The target is the ferrous iron transporter FeoA-like domain-containing protein from Chloroflexota.

Target sequence: MIPVAVMNLSMAASGEKVRMVSIQGGHELRKRLADLGLNIGEEVYVIQVACDGPMLLGVKDSRLAIGRGMAHKIMVEPA

Starting minibinder sequence: MIRIFLGKGEKGIVGRAILQAILEYGLENKVTIEEENNDENIHFDDDSFIVLFDYSISEEKYIEAFNRILELMKELKKEEQ

All structures and binding effects described here are inferred by computation, not measured.

## Candidate 1

Would the D39K/V51A variant outcompete the starting binder, the first parent?

Result: No, it is predicted to lose badly. In the parent, binder Asp39 grazes target Glu28 and Leu29, while binder Val51 pairs backbones with target Ala65. The variant cannot be placed reliably on the target. Alanine can form the same hydrogen bond but favors strands less, a possible cost that cannot be separated from the charge reversal.

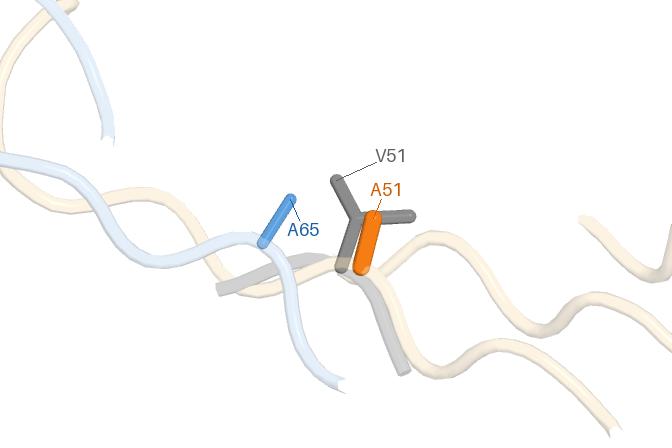
V51A is shown beside target Ala65, with the old side chain gray, the new one orange and the target residue blue. Each close-up shows one of several predicted models, with close polar atoms joined by dashes; the text follows the consensus of the predictions, so the two can differ.

## Candidate 2

What is the predicted effect of N41S on binding?

Result: Positive. Binder Asn41, in a loop, brushes target Gly25 and Gly26, whereas serine has no stable partner. Elsewhere, binder Glu36 gains contact with target Leu29 and a salt bridge to target Lys73, while binder Ile42 leaves target Leu29. The benefit may come indirectly from loop rearrangement. This candidate becomes the parent.

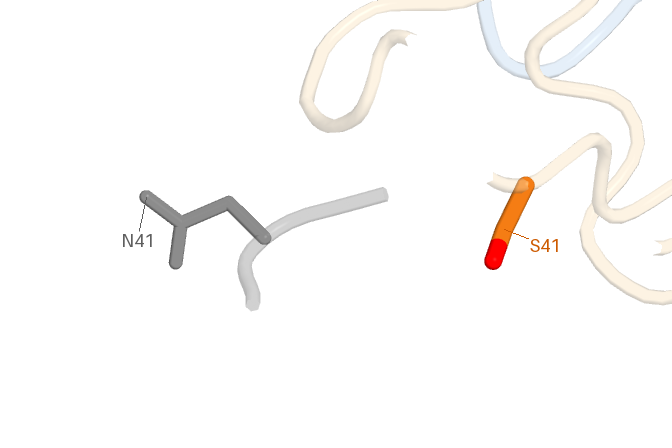
N41S is shown with the old binder overlaid on the new pose and no target residue near enough to draw.

## Candidate 3

If the V14A variant were built, would it beat the parent?

Result: Probably not; it is predicted to fall short. Binder Val14, in the first helix, only skims target Pro54, and alanine makes no lasting contact. The salt bridge from binder Glu36 to target Lys73 also disappears. So faint a contact at position 14 does not clearly explain the drop.

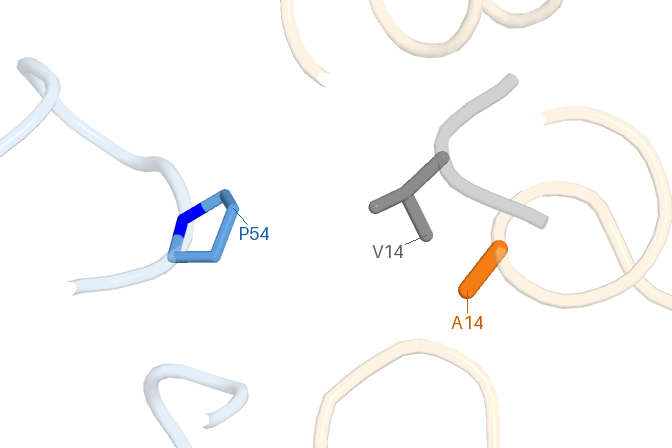
V14A is shown with target Pro54.

## Candidate 4

Is the S41N/I42D/I50T variant worse at binding than the parent?

Result: Yes, far worse in the prediction. Binder Ser41 and Ile42 have no stable target partners, but binder Ile50, in the third strand, nestles among target Leu36, Leu64, Ile66 and Met70. No dependable complex emerges for the variant. It undoes a favorable replacement and makes two hydrophobic positions polar, so no single change can be blamed.

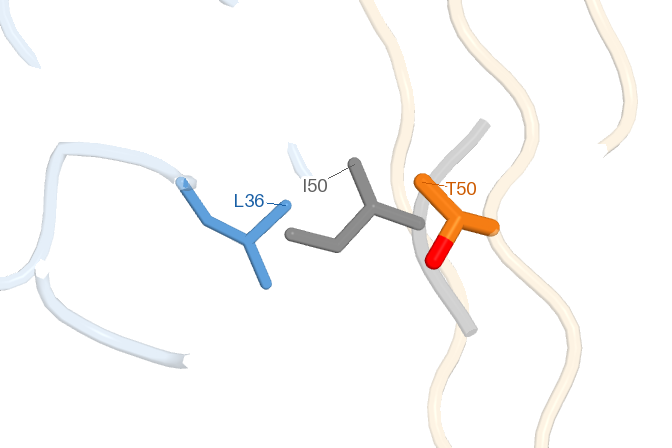
I50T is shown near target Leu36, with the old binder overlaid on the new pose.

## Candidate 5

True or false: the E36R/D39K/D47E variant is predicted to bind less tightly than the parent.

Result: True, by a wide margin. Binder Glu36 forms a salt bridge with target Lys73, which arginine could repel. Binder Asp47 pairs backbones with target Gly69 and Met70, while binder Asp39 has no regular partner. The variant's placement is uncertain, leaving charge repulsion as just one possible cause.

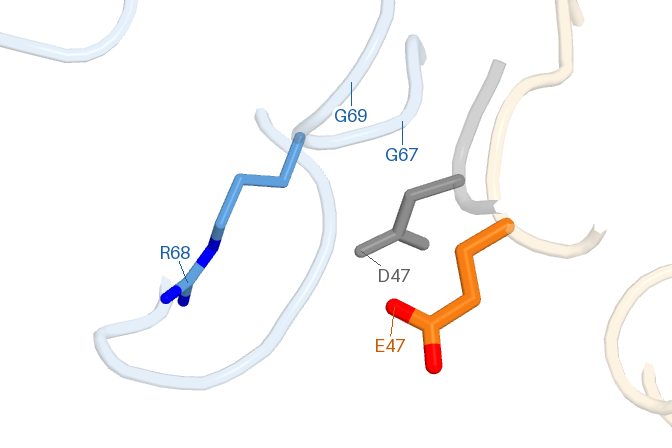
D47E is shown with target Gly67, Arg68 and Gly69.

## Candidate 6

Should the F49Y/M73A combination be avoided?

Result: Yes, predicted binding drops sharply. Binder Phe49 rests against target Pro54 and Gly67 and pairs backbones with the latter, while binder Met73 meets target Gly53. The variant has no convincing bound arrangement. Tyrosine may bring a hydroxyl into a snug site, and alanine removes most of a hydrophobic side chain; either could matter.

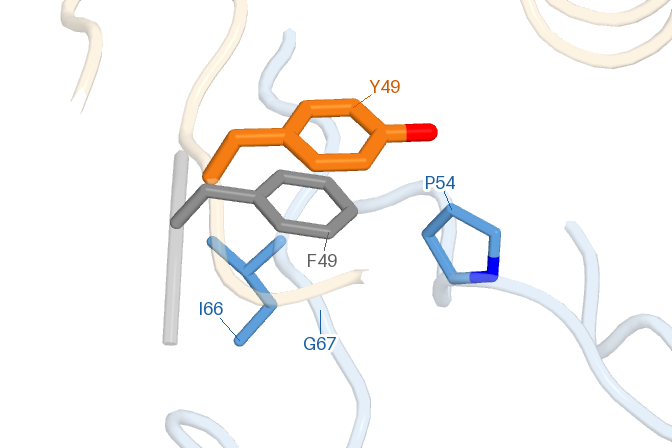
F49Y is shown with target Pro54, Ile66 and Gly67.

## Candidate 7

Would the D39E/Y62Q/K77N variant outcompete the parent for the target?

Result: No, it is expected to lose heavily. On the binder's second helix, Tyr62 lies against target Leu56 and Arg63 and hydrogen-bonds to the arginine, while binder Lys77 forms a salt bridge with target Asp52. Binder Asp39 is unengaged. The variant cannot be positioned with confidence, perhaps because it gives up both an aromatic surface and a complementary charge.

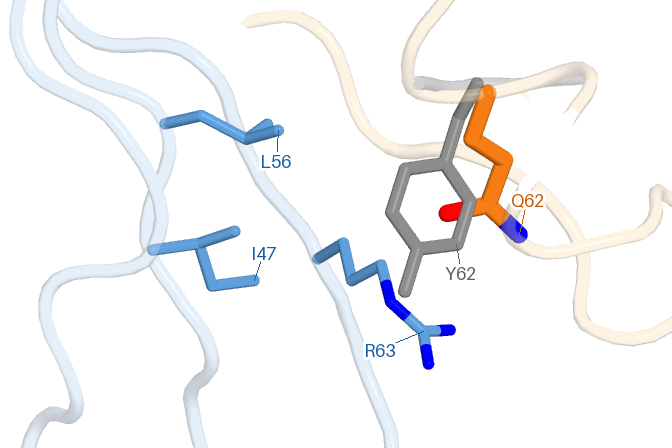
Y62Q is shown with target Ile47, Leu56 and Arg63.

## Candidate 8

In brief, what is the predicted effect of V14A/I42D/L70V on binding?

Result: Strongly positive. Binder Val70 reaches target Ala50 and Pro54, where leucine met only the alanine. Binder Asp42 lightly approaches target Gly25, Gly26 and Leu29 from a previously unengaged position, and binder Ala14 loses valine's faint contact. Binder Arg3 also gains a hydrogen bond to the backbone of target Asp35.

V14A was unfavorable alone, so the gain probably involves I42D, L70V or their interplay. The shorter valine may let the second helix sit more comfortably. All three replacements enter the new parent.

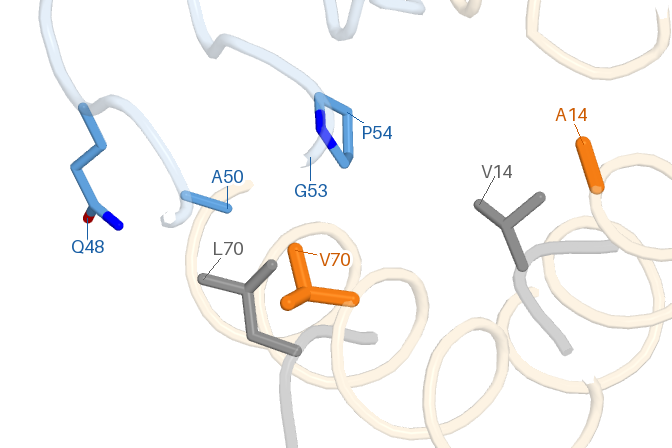
L70V and V14A are shown with target Gln48, Ala50, Gly53 and Pro54.

## Candidate 9

Assuming the L23K/I50T variant were built, would it beat the parent?

Result: Most likely yes, according to the prediction. Binder position 23 has no stable target contact before or after. Binder Thr50 keeps isoleucine's contacts with target Leu36, Leu64 and Ile66 but loses target Met70. Meanwhile, binder Glu35 and Asn37 gain backbone hydrogen bonds to target Arg32 and Glu28, respectively.

Threonine is branched like isoleucine and suits strands, which may explain its fit, though neither replacement is isolated. Both enter the new parent. It now carries I42D and I50T, so their poor showing in candidate 4 appears to depend on context.

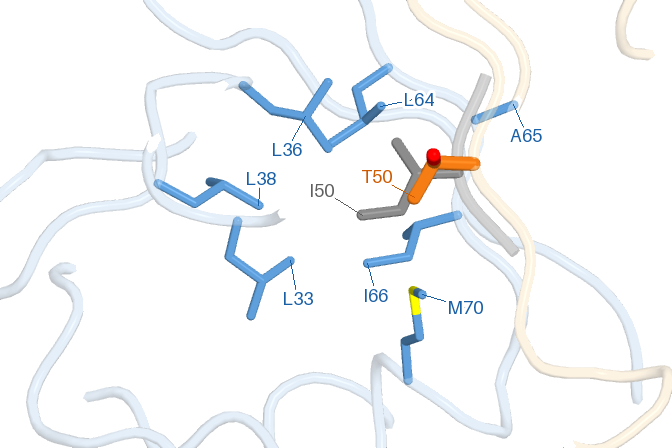
I50T is shown with target Leu33, Leu36, Leu38, Leu64, Ala65, Ile66 and Met70.

## Candidate 10

Is the E34G/F53R variant worse at binding than the parent?

Result: Yes, it is computed to be worse. Glycine removes the salt bridge between binder Glu34 and target Arg32. Binder Arg53 keeps phenylalanine's backbone pairing and contact with target Arg63, but brings a positive charge toward another arginine. The lost ion pair, a looser loop or that added charge could each contribute.

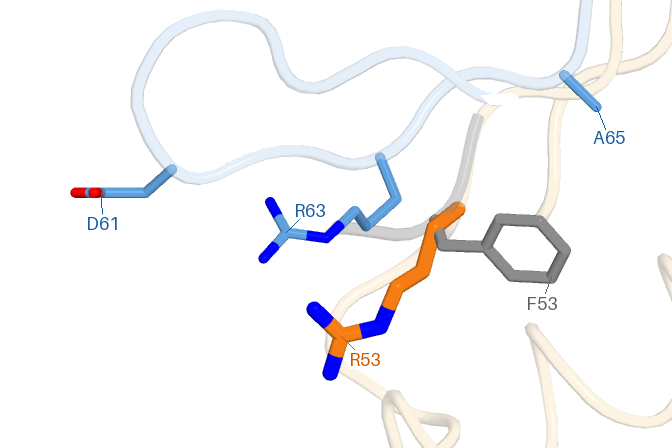
F53R is shown with target Asp61, Arg63 and Ala65.

## Candidate 11

True or false: the D47L variant is predicted to bind less tightly than the parent.

Result: True, much less tightly. Binder Asp47, in the loop before the third strand, pairs backbones with target Arg68 and Gly69. Leucine keeps only the glycine link, and binder Asn37 and Asp42 lose hydrogen bonds to target Glu28. Aspartate plausibly supports the local turn and suits the nearby arginine better than a hydrophobic side chain does.

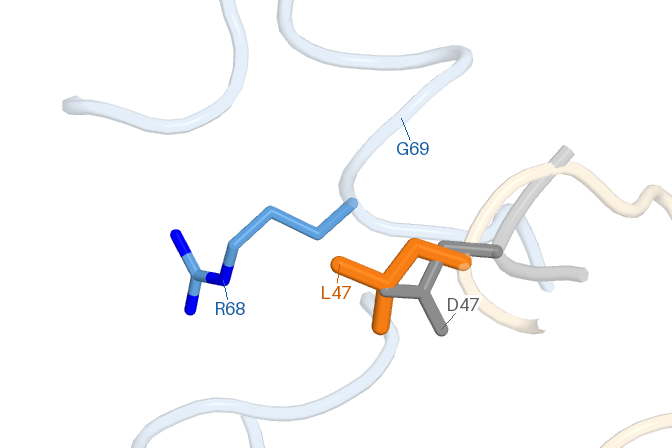
D47L is shown with target Arg68 and Gly69.

## Candidate 12

Should S48E be avoided?

Result: Not necessarily; it is predicted to be about neutral. Binder Ser48 contacts target Met70, and glutamate adds target Gly69 and a salt bridge to target Lys73. However, binder Asp42 now lies near the like charge of target Glu28, and binder Thr50 loses target Ile66. The gains and losses may cancel, and the parent keeps serine.

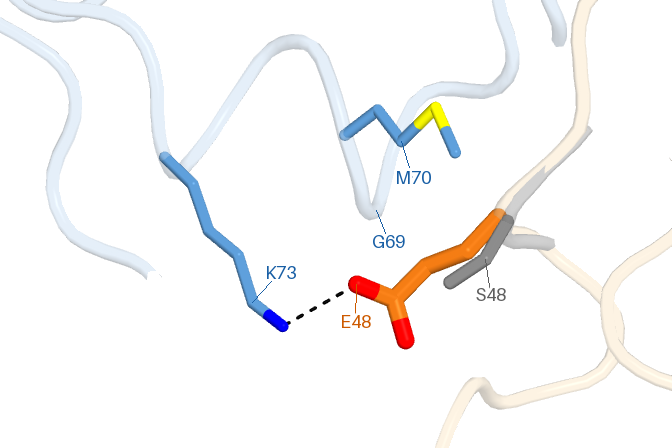
S48E is shown with target Gly69, Met70 and Lys73.

## Candidate 13

Would the E35D/E36V/F66I variant outcompete the parent?

Result: No, it is predicted to trail far behind. Binder Phe66 spans target Gln48, Pro54, Met55, Leu56 and Ala65, whereas isoleucine reaches only the last two. In the binder's loop, Asp35 loses glutamate's backbone hydrogen bond to target Arg32, although binder Val36 makes firmer contact with that arginine. Losing the broad aromatic face is a likely cost, but it is not tested alone.

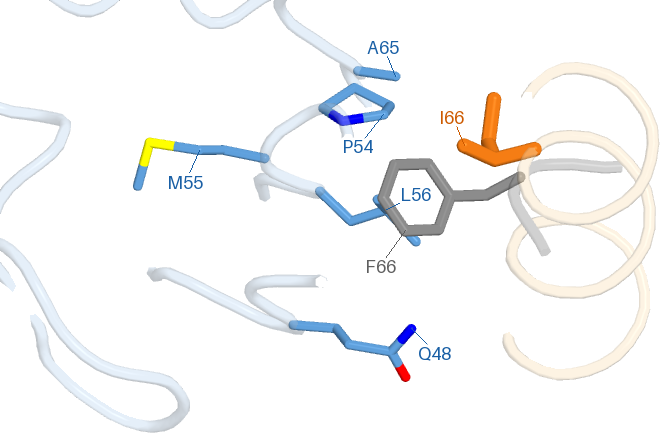
F66I is shown with target Gln48, Pro54, Met55, Leu56 and Ala65.

## Candidate 14

In brief, how is E36Y/F49H/F53W expected to affect binding?

Result: Very negatively. Binder Tyr36 engages target Arg32 and Met70, where glutamate made only glancing contacts, and binder Trp53 adds target Ala65. Binder His49, however, keeps target Gly67 while losing target Pro54 and Ile66. The smaller, more polar ring may suit that hydrophobic patch poorly, and the added contacts do not rescue the combination.

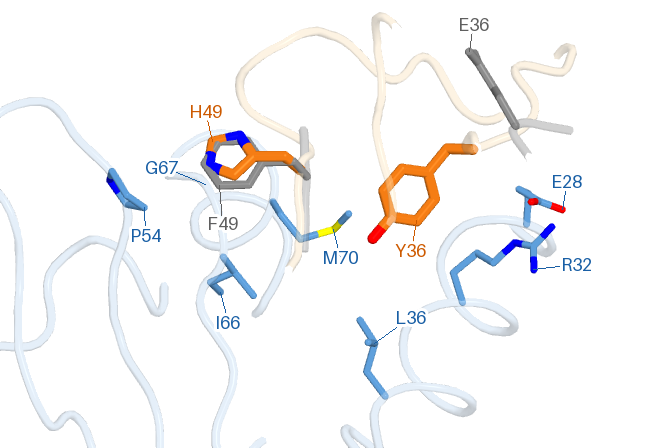
F49H and E36Y are shown with target Glu28, Arg32, Leu36, Pro54, Ile66, Gly67 and Met70.

## Candidate 15

If the F49K variant were made, would it beat the parent?

Result: Probably not; it is predicted to fall far short. Binder Phe49 sits against target Pro54, Ile66 and Gly67, and with lysine no trustworthy complex is found. This single replacement isolates the position's importance. Together with the tyrosine and histidine variants, it suggests that the site prefers a fully nonpolar ring.

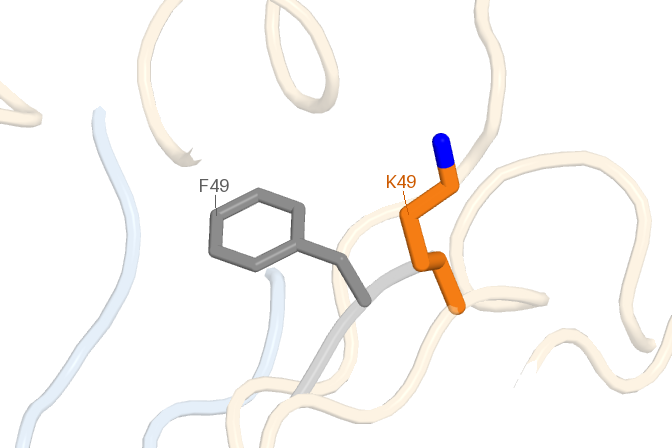
F49K is shown with the old binder overlaid on the new pose and no target residue close enough to include.

## Candidate 16

Is the E36L/S48R/F53V variant a poorer binder than the parent?

Result: Yes, much poorer as modelled. Binder Arg48 touches more of the target than serine does, but puts its positive charge near target Lys73. Binder Val53 preserves backbone pairing with target Arg63 while losing the ring's packing, and binder Leu36 remains peripheral. Repulsion and reduced packing are both reasonable explanations.

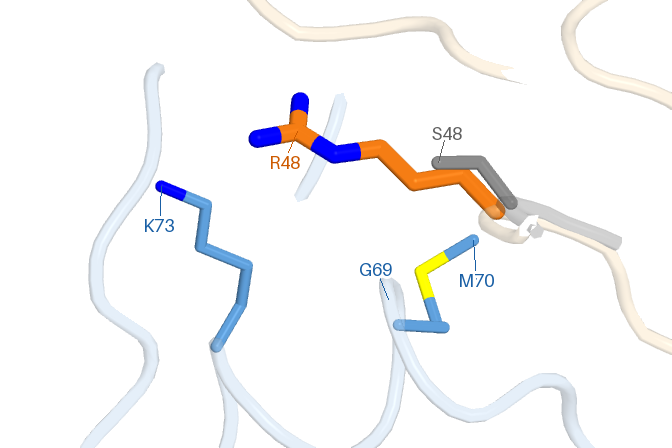
S48R is shown with target Gly69, Met70 and Lys73.

## Candidate 17

True or false: the N37R/S48H/I63M variant is expected to bind less tightly than the parent.

Result: True, and the gap is large. Binder Asn37 lies against target Glu28 and makes a backbone hydrogen bond to it; arginine keeps neither interaction despite its complementary charge. Binder His48 adds target Gly69 and Lys73, and binder Met63 firms up a faint contact with target Leu56. Disruption of the loop may outweigh these additions, though the effects cannot be separated.

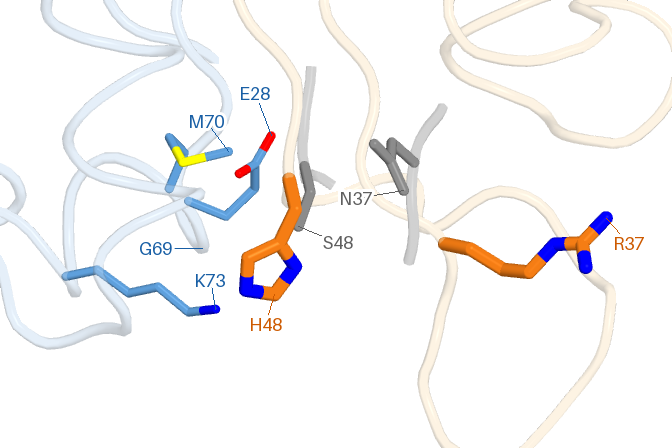
S48H and N37R are shown with target Glu28, Gly69, Met70 and Lys73.

## Candidate 18

Should the R3K/T50I combination be avoided?

Result: Yes, predicted binding drops. Binder Lys3 trades arginine's hydrogen bond to the backbone of target Asp35 for contact with target Leu36. Binder Ile50 regains target Met70, but binder Glu34, Glu35 and Asn37 lose their polar links to target Arg32 and Glu28. This mirrors candidate 9 and hints that threonine accommodates the loop better, although both comparisons include another replacement.

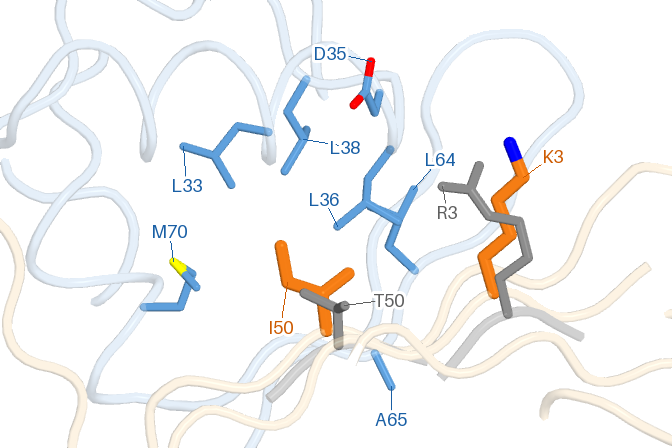
T50I and R3K are shown with target Leu33, Asp35, Leu36, Leu38, Leu64, Ala65 and Met70.

## What the predictions favor

The best design overall is candidate 9, predicted to bind far better than the start, with a confidently modelled interface. It carries V14A, L23K, N41S, I42D, I50T and L70V.

Final sequence: MIRIFLGKGEKGIAGRAILQAIKEYGLENKVTIEEENNDESDHFDDDSFTVLFDYSISEEKYIEAFNRIVELMKELKKEEQ

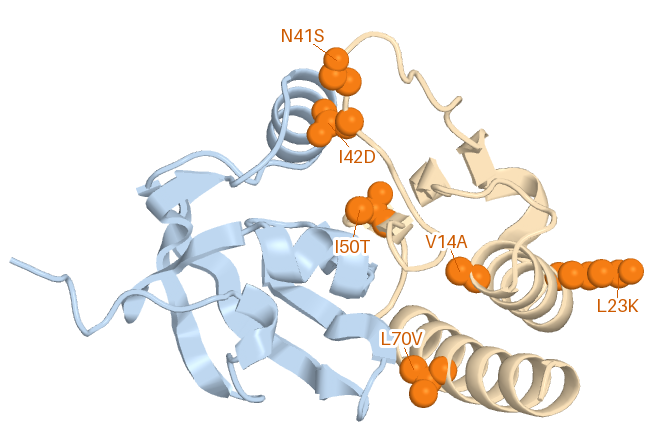
The final complex is shown with the target pale blue, the binder pale orange and side chains that differ from the start as orange spheres.

The predictions favor a binder strand whose Phe49, Val51 and Phe53 pair backbones with target Gly67, Ala65 and Arg63. The clearest side-chain preferences are a nonpolar ring at binder position 49 and aspartate at 47. Binder Thr50 and Leu52 cover target Leu36 and Leu64, with threonine apparently sufficient at 50.

On the binder's second helix, the favored combination is aromatic Tyr62 and Phe66 around target Leu56, with compact Val70 beside target Ala50 and Pro54. In the binder's loop, serine is preferred to asparagine at 41, while polar Glu34, Glu35, Asn37 and Asp42 engage the target around Glu28 and Arg32. Most of these preferences rest on combined replacements and are less certain.

The predictions argue against lysine at binder position 49 and leucine at 47. More tentatively, they disfavor removing the rings at binder positions 53, 62 and 66, placing positive charge near target Lys73, or adding bulk at the expense of the loop's hydrogen bonds.